# Mutations in a minibinder designed against a sigma24 homolog

The surface covered by the binder was largely helical, with aliphatic and aromatic side chains bordered by charged and polar ones. It belonged to a Eubacteriales homolog of the DNA-directed RNA polymerase specialized sigma subunit sigma24. All structures and binding effects described here were computed, and none was tested by experiment.

Target sequence: MRSKLIHFSDLNSDKICFEKSLMNGETNSENRQKVLKILMNVIENDLTDRQRHCVFEYYFNGKKMKTIASELGITPPVVTRHIQMGAAKLYKIAKYYM

Starting binder sequence: SDDEEFSAEEIKVIIKAILIIILLFRNKPSERIRRQLEEVMKALKKFIKKGKFSKIFKVLLLLLEDVKKDDEDDDQ

Co-folded model of the target and the binder:
């Protein structure tokens, strides 16, 4: 009973049951969990491996684009494109549902 | 250029918040992830105070609080 949040694969089969533990009579909490599941799906299935890698390295790990480019053996403009395309996919979902 | 009406700084915080929420949901957090969560929550609160009325910031804050609470509550 350590975490109320579970694996994404479990959420695919038990979405409504999992959201029930977060329902405090609030449909807004239920909607927030649906948006979270959608965002996780976008990261795992809609972003390419390059886009996902570059988005995490840049936004979460705080690496400079030149550093990411050097580590991947590509140019900084290509890294910028991966970051922008990956971030745009995530941002569109947030803008649409939130 | 801003048909979404967010500055580059605000978009950076939005994306970072999304990534933190996903990381905390899928994996147990490190101390680094928890510190970054607090920094992002502070930034979102500051945007709301100054920008007011952005639903995205409020929803992201609530998601961050949900994931933070679920991760820390064990008993009682």
């Amino acid at each position: 009973m350590r975490s109320k949040l579970i694996h994404f694969s479990d959420l695919n089969s038990d979405k409504i049951c999992f959201e029930k533990s977060l329902m405090n009579g609030e449909t807004n909490s239920e909607n927030r969990q649906k948006v979270l599941k959608i965002l996780m799906n976008v990261i795992e299935n809609d972003l390419t491996d390059r886009q996902r890698h570059c988005v995490f390295e840049y936004y979460f790990n705080g690496k400079k684009m030149k550093t990411i480019a050097s580590e991947l053996g590509i140019t900084p403009p290509v890294v910028t494109r991966h970051i922008q395309m990956g971030a745009a996919k995530l941002y569109k979902i947030a803008k649409y549902y939130m | 250029s801003d048909d979404e009406e967010f500055s580059a700084e605000e978009i950076k915080v939005i994306i970072k918040a999304i990534l933190i929420i996903i990381l905390l949901f899928r994996n147990k957090p490190s101390e680094r992830i928890r510190r970054q969560l607090e920094e992002v929550m502070k930034a979102l609160k500051k945007f709301i105070k100054k920008g007011k009325f952005s639903k995205i910031f409020k929803v992201l804050l609530l998601l961050l609080e949900d994931v933070k609470k679920d991760d820390e509550d064990d008993d009682q």

The 76-residue binder had three helices preceded by a loop. Each candidate was made from the running best, initially the starting design, and compared with it. Mutations always refer to the binder.

## 1. Leu63Ile + Asp70Ala

For Leu63Ile + Asp70Ala, the model expected binding to fall. In helix 3, isoleucine kept the leucine's contact with target Arg32, and alanine reached target Phe18 where aspartate had no stable partner. However, the binder shifted, and its Ile56 left target Lys95. The starting design remained the running best.

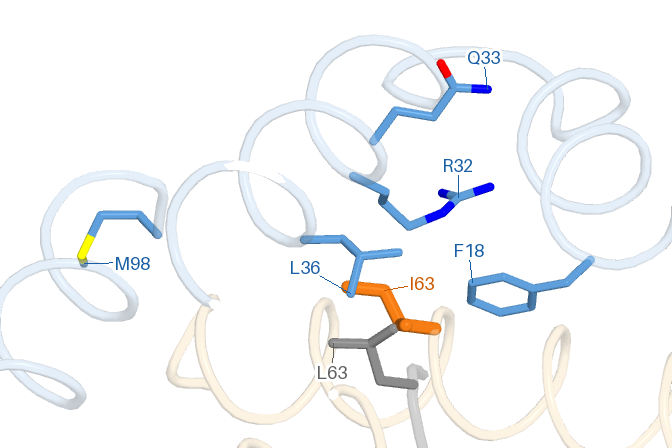
Leu63Ile near target Arg32 and Leu36, with the old side chain gray, the new one orange and target residues blue. Throughout, dashed lines are the polar contacts of just the one model drawn; the text follows the consensus of the predictions, so the two can differ.

## 2. Glu4His + Asp70Met

The Glu4His + Asp70Met pair was predicted to be neutral for affinity and was not kept. Glutamate in the opening loop had only grazed target Lys95, and neither new side chain found a lasting partner. These two acidic groups appeared dispensable.

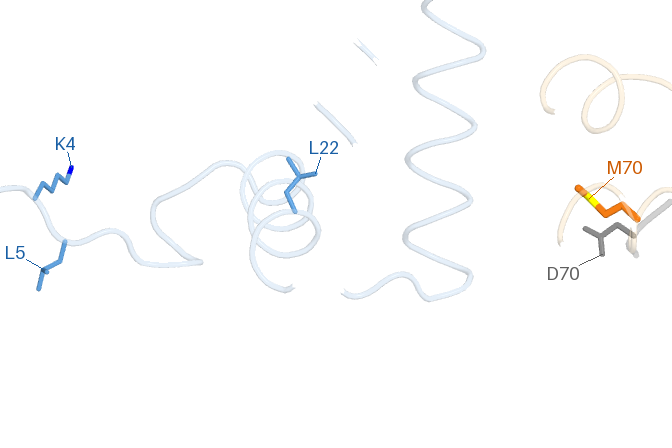
Asp70Met with target Lys4, Leu5 and Leu22.

## 3. Leu63Ile + Asp70Lys

Leu63Ile + Asp70Lys seemed not to matter for modeled binding and was set aside. Isoleucine again lay against target Arg32, while lysine made no persistent contact. Because candidate 1 differed only at position 70, its decline was hard to blame on Leu63Ile alone.

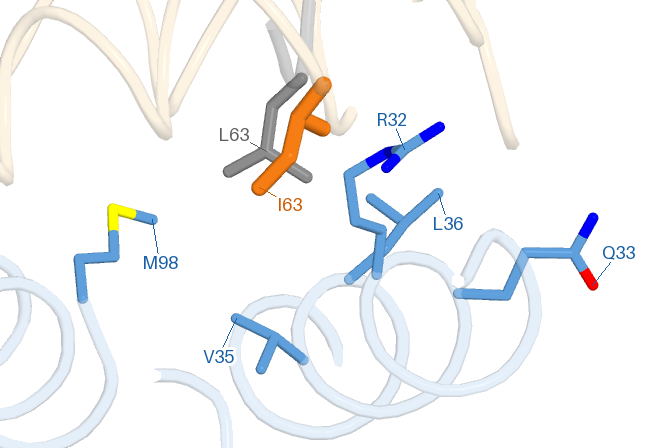
Leu63Ile with target Arg32, Val35 and Leu36.

## 4. Arg26Ser + Leu62Gly

For Arg26Ser + Leu62Gly, binding was expected to weaken, and the pair was dropped. In helix 1, arginine had rested on target Met40 and formed a salt bridge with target Glu44; serine instead touched target Leu11. Glycine, a poor helix former, gave up most of the leucine's contact with target Arg32, and binder Ile21 left target Leu36. Either mutation could have been costly.

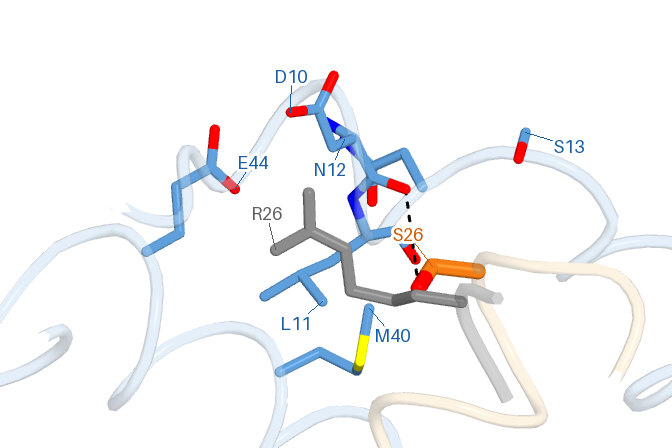
Arg26Ser with target Leu11, Met40 and Glu44.

## 5. Ile22Leu + Arg32Phe + Asp70Val

Ile22Leu + Arg32Phe + Asp70Val reduced predicted affinity and was discarded. Leucine preserved contacts with target Leu39, Met40 and Ile43, and valine stayed unengaged. In helix 2, phenylalanine lay on target Phe60 but could not reproduce the arginine's hydrogen bonds to target Asn61. Binder Gln36 also lost its bond to the backbone of target Phe60, suggesting that this edge needed polar partners.

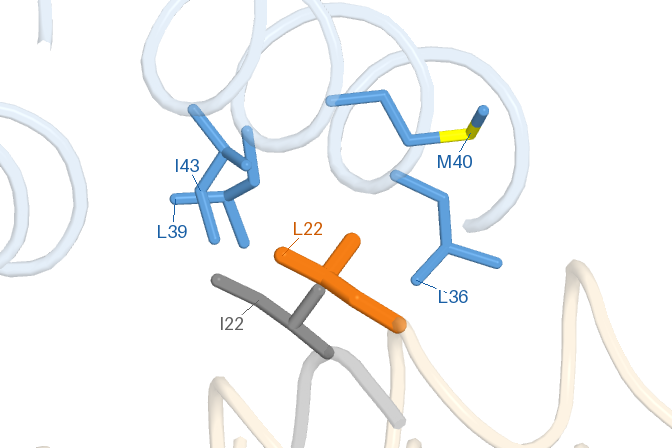
Ile22Leu with target Leu36, Leu39, Met40 and Ile43.

## 6. Ile33His + Leu62Gln

Ile33His + Leu62Gln seemed to hurt modeled binding severely and was not retained. Histidine in helix 2 still met target Phe60, and glutamine still met target Arg32, but the binder moved and its Ile56 lost target Lys95. The more polar side chains may have packed less well against the same partners.

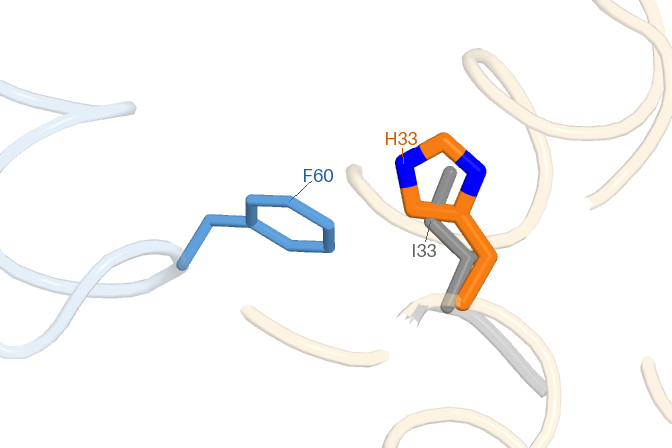
Ile33His beside target Phe60, with the old binder superposed on the new pose.

## 7. Leu60Tyr + Asp70Ser

For Leu60Tyr + Asp70Ser, the model expected a steep fall in binding, and neither was kept. Serine made no stable contact, while tyrosine in helix 3 exchanged the leucine's partner, target Met98, for target Ala94. Binder Ile14 and Ile15 left target Tyr91, and binder Lys55 left target Met98. Although other contacts formed, the bulky ring probably disturbed the hydrophobic packing.

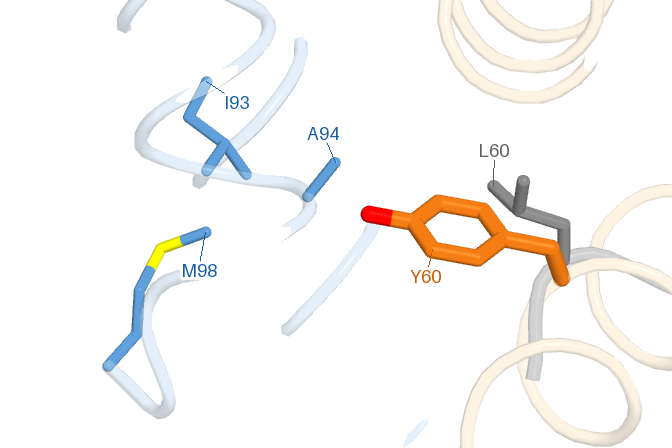
Leu60Tyr with target Ile93, Ala94 and Met98.

## 8. Ile22Ser + Arg34Met

The Ile22Ser + Arg34Met pair enhanced predicted affinity and became the running best. Serine retained target Met40 but gave up target Leu39 and Ile43, while position 34 in helix 2 had no stable target contact before or after. The binder shifted, and its Ile21 left target Leu36. These contacts did not explain the gain, and neither mutation was tried alone.

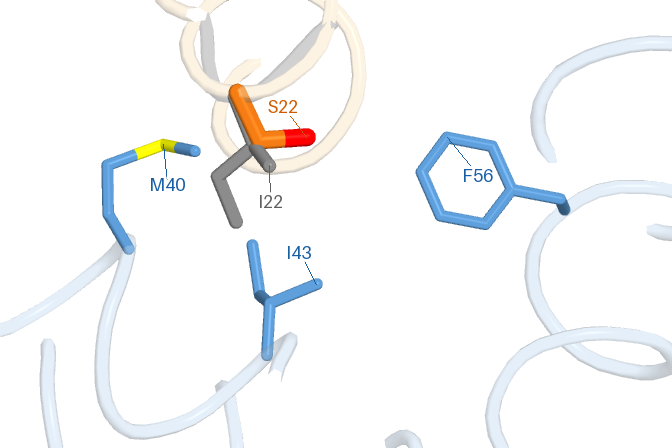
Ile22Ser with target Met40, Ile43 and Phe56, the old binder superposed on the new pose.

## 9. Glu65Asp + Asp70Glu

Glu65Asp + Asp70Glu seemed to make little difference to modeled binding and was not adopted. Both helix 3 changes conserved charge, and neither new residue engaged the target, although binder Asp70 had brushed target Gln33. A new backbone hydrogen bond from binder Glu4 to target Lys95 brought no evident benefit.

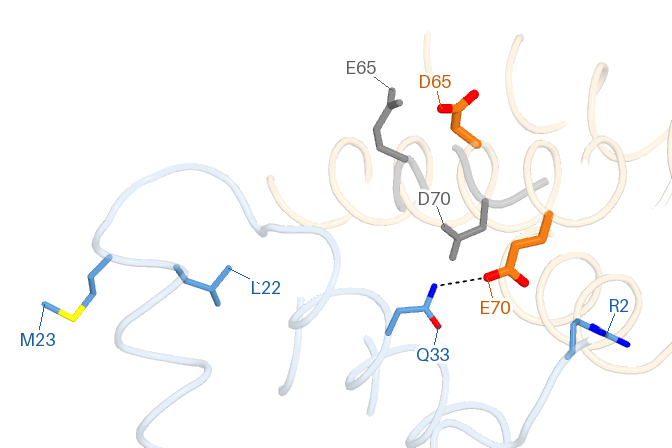
Glu65Asp + Asp70Glu with target Arg2, Leu22, Met23 and Gln33.

## 10. Glu4Thr + Leu63Met

For Glu4Thr + Leu63Met, the model expected binding to rise, and both were carried forward. The previously unengaged position 4 formed a backbone hydrogen bond to target Lys95. Methionine kept target Arg32 and extended to target Val35 and Leu36, while binder Lys55 gained contact with target Gly25. The longer, flexible side chain plausibly filled this hydrophobic patch better, though its share of the gain was not isolated.

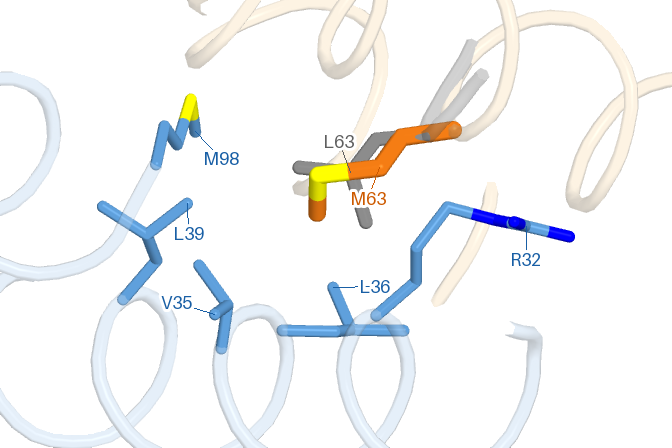
Leu63Met with target Arg32, Val35 and Leu36.

## 11. Ile18Val + Leu19Arg

Ile18Val + Leu19Arg sharply reduced predicted affinity and was discarded. In helix 1, isoleucine had contacted target Leu39 and Leu90, and leucine had contacted target Val55 and Phe56. The model could not place the mutant reliably, so its contacts were unknown. Shortening one hydrophobic side chain and putting a charge beside it probably disrupted the center of the interface.

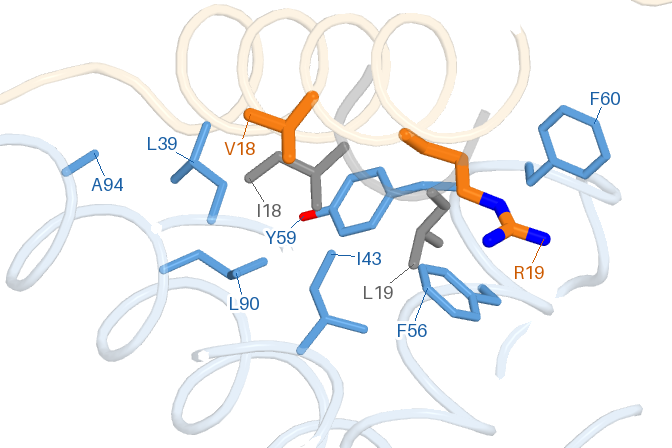
Ile18Val + Leu19Arg with target Leu39, Phe56 and Leu90.

## 12. Lys12Ser + Ile18Val + Gln36Met

Lys12Ser + Ile18Val + Gln36Met seemed to damage modeled binding greatly and was dropped. Serine in helix 1 still touched target Tyr59, but valine kept target Leu39 without reaching target Leu90. Methionine stayed on target Phe60 yet lacked the glutamine's hydrogen bond to its backbone. New backbone-directed bonds from binder Arg32 to target Phe60 and Asn61 apparently did not compensate.

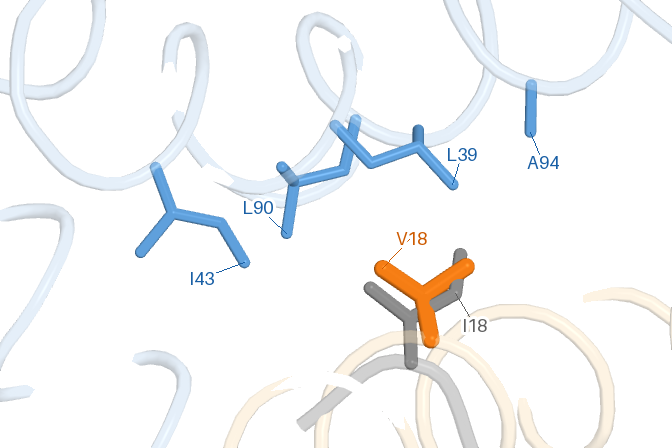
Ile18Val with target Leu39, Ile43, Leu90 and Ala94.

## 13. Arg26His + Val59Met + Asp66Gln

For Arg26His + Val59Met + Asp66Gln, expected binding fell steeply, and the running best stood. Histidine reduced the salt bridge with target Glu44 to a hydrogen bond and lost target Met40. In helix 3, glutamine abolished the salt bridge with target Arg32. Methionine kept target Met98 and exchanged target Thr27 for target Asn31, Arg32 and Val35. The lost charge pairs, together with the binder loop's release from target Lys95, probably outweighed that broader packing.

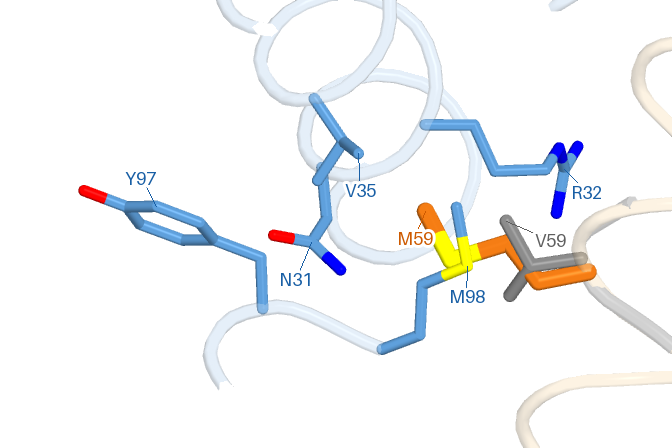
Val59Met with target Asn31, Arg32, Val35 and Met98, the old binder superposed on the new pose.

## 14. Ile15Val + Ile20Leu

The Ile15Val + Ile20Leu pair greatly lowered predicted affinity and was not kept. Binder Ile15 had spanned target Tyr59, Ala87, Leu90 and Tyr91, whereas valine reached only Tyr59. Leucine, also in helix 1, remained on target Phe60. The shortening at position 15 looked the likelier cause, although binder Asp2 and Lys55 also lost peripheral contacts.

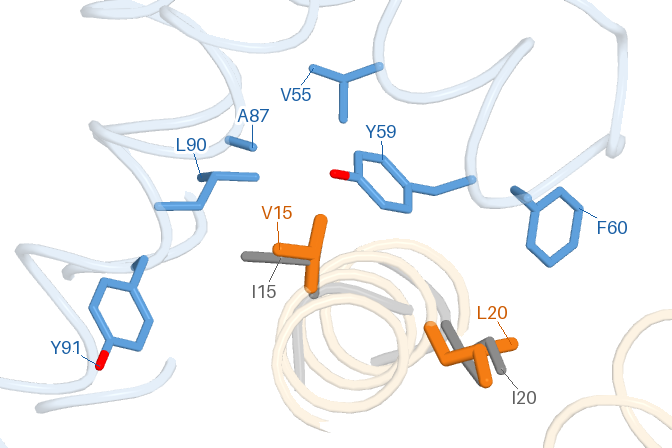
Ile15Val + Ile20Leu with target Tyr59, Phe60, Ala87, Leu90 and Tyr91.

## 15. Lys16Leu + Leu62Phe

Lys16Leu + Leu62Phe seemed to impair modeled binding severely and was set aside. In helix 1, leucine exchanged the lysine's glancing contact with target Tyr59 for packing against target Phe60. Phenylalanine stayed on target Arg32. Elsewhere, binder Thr4, Ile15 and Lys55 lost target Lys95, Leu90 and Gly25, respectively, suggesting a poorer overall fit.

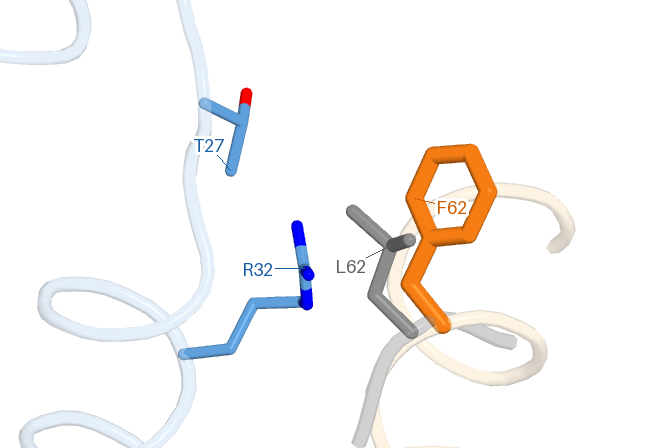
Leu62Phe with target Thr27 and Arg32.

## 16. Ile20Leu + Asp66Glu

For Ile20Leu + Asp66Glu, the model expected weaker binding, and the pair was discarded. Leucine retained target Phe60, and the longer glutamate kept the salt bridge with target Arg32 while also packing against it. The contacts offered no clear explanation, although both candidates containing Ile20Leu had now declined.

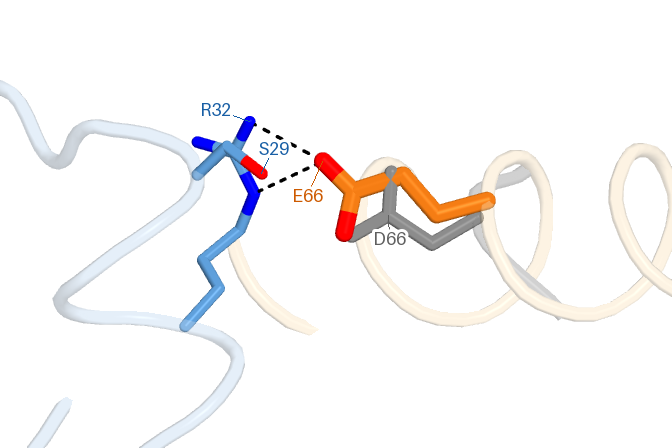
Asp66Glu with target Ser29 and Arg32.

## 17. Ser22Trp + Lys55His + Val59Tyr

Ser22Trp + Lys55His + Val59Tyr left predicted affinity about unchanged and was not adopted. Tryptophan kept target Met40, added target Ile43 and Phe56, and hydrogen-bonded to target Glu44. Tyrosine bonded to the side chain and backbone of target Asn31 and lay against target Arg32, Val35 and Met98. However, histidine lost the lysine's hydrogen bonds to the backbone of target Asn24 and Gly25, binder Arg26 left target Met40, and binder Ile33 left target Phe60. Gains and losses may have canceled.

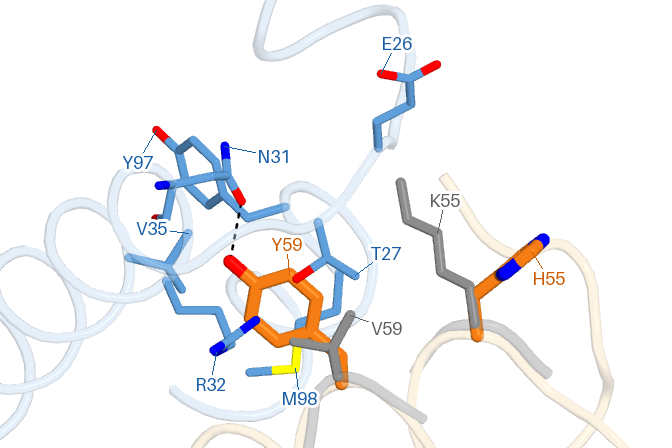
Val59Tyr and Lys55His with target Thr27, Asn31, Arg32, Val35 and Met98.

## 18. Phe6Tyr + Phe25Gln + Val59Tyr

Phe6Tyr + Phe25Gln + Val59Tyr seemed to help modeled binding and became the running best. The loop tyrosine preserved contact with target Tyr91, and glutamine in helix 1 preserved contacts with target Leu36 and Met40. Binder Tyr59 gave up the valine's contact with target Thr27 but again paired hydrogen bonds to target Asn31 with packing against target Arg32, Val35 and Met98. Binder Lys55 lost target Met98, and binder Met63 lost target Val35. Val59Tyr plausibly contributed, but it was never isolated.

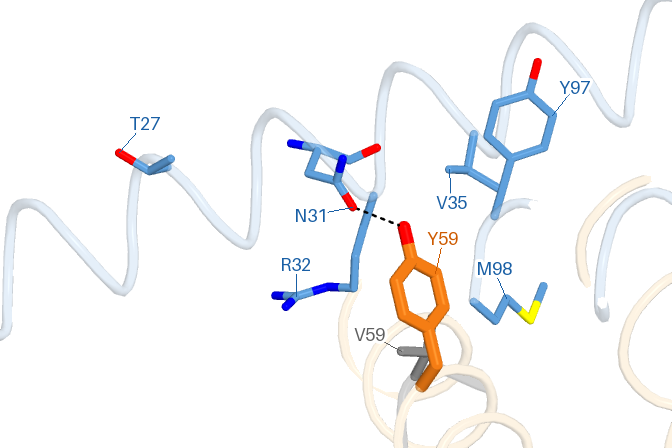
Val59Tyr with target Asn31, Arg32, Val35 and Met98.

## The final design and what the predictions favored

Candidate 18 was the best overall, carrying Glu4Thr + Phe6Tyr + Ile22Ser + Phe25Gln + Arg34Met + Val59Tyr + Leu63Met. Its interface was modeled with confidence, and its predicted binding was far better than that of the starting design.

Final binder sequence: SDDTEYSAEEIKVIIKAILIISLLQRNKPSERIMRQLEEVMKALKKFIKKGKFSKIFKYLLLMLEDVKKDDEDDDQ

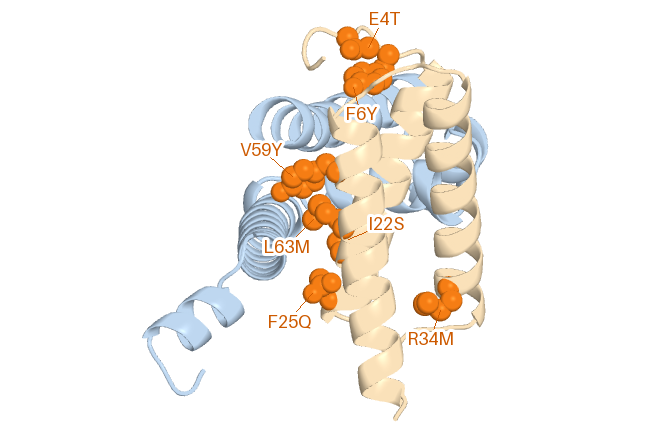
The final complex, with the target pale blue, the binder pale orange and side chains differing from the start as orange spheres.

Although mutations always came in groups, the predictions favored a full-sized aliphatic core in helix 1. Binder Ile15, Ile18, Leu19, Ile20 and Leu23 covered the patch formed by target Leu39, Val55, Phe56, Tyr59, Phe60, Ala87, Leu90 and Tyr91. In helix 3, the favored designs had leucine at 60 and 62, methionine at 63, and a tyrosine at 59 that could both pack and hydrogen-bond to target Asn31.

Around this core, the predictions favored complementary charges, with binder Arg26 opposite target Glu44 and binder Asp66 opposite target Arg32. They also favored hydrogen-bond donors at binder positions 32 and 36, facing target Asn61 and the backbone of target Phe60. Binder position 22 accommodated both serine and tryptophan, and position 70 offered no evident gain. The changes to avoid, judging by the candidates that contained them, were shortening binder positions 15 or 18, placing a charge at 19, enlarging 60, replacing Ile20, Ile33 or Leu62, and removing the salt bridges or hydrogen bonds at the rim.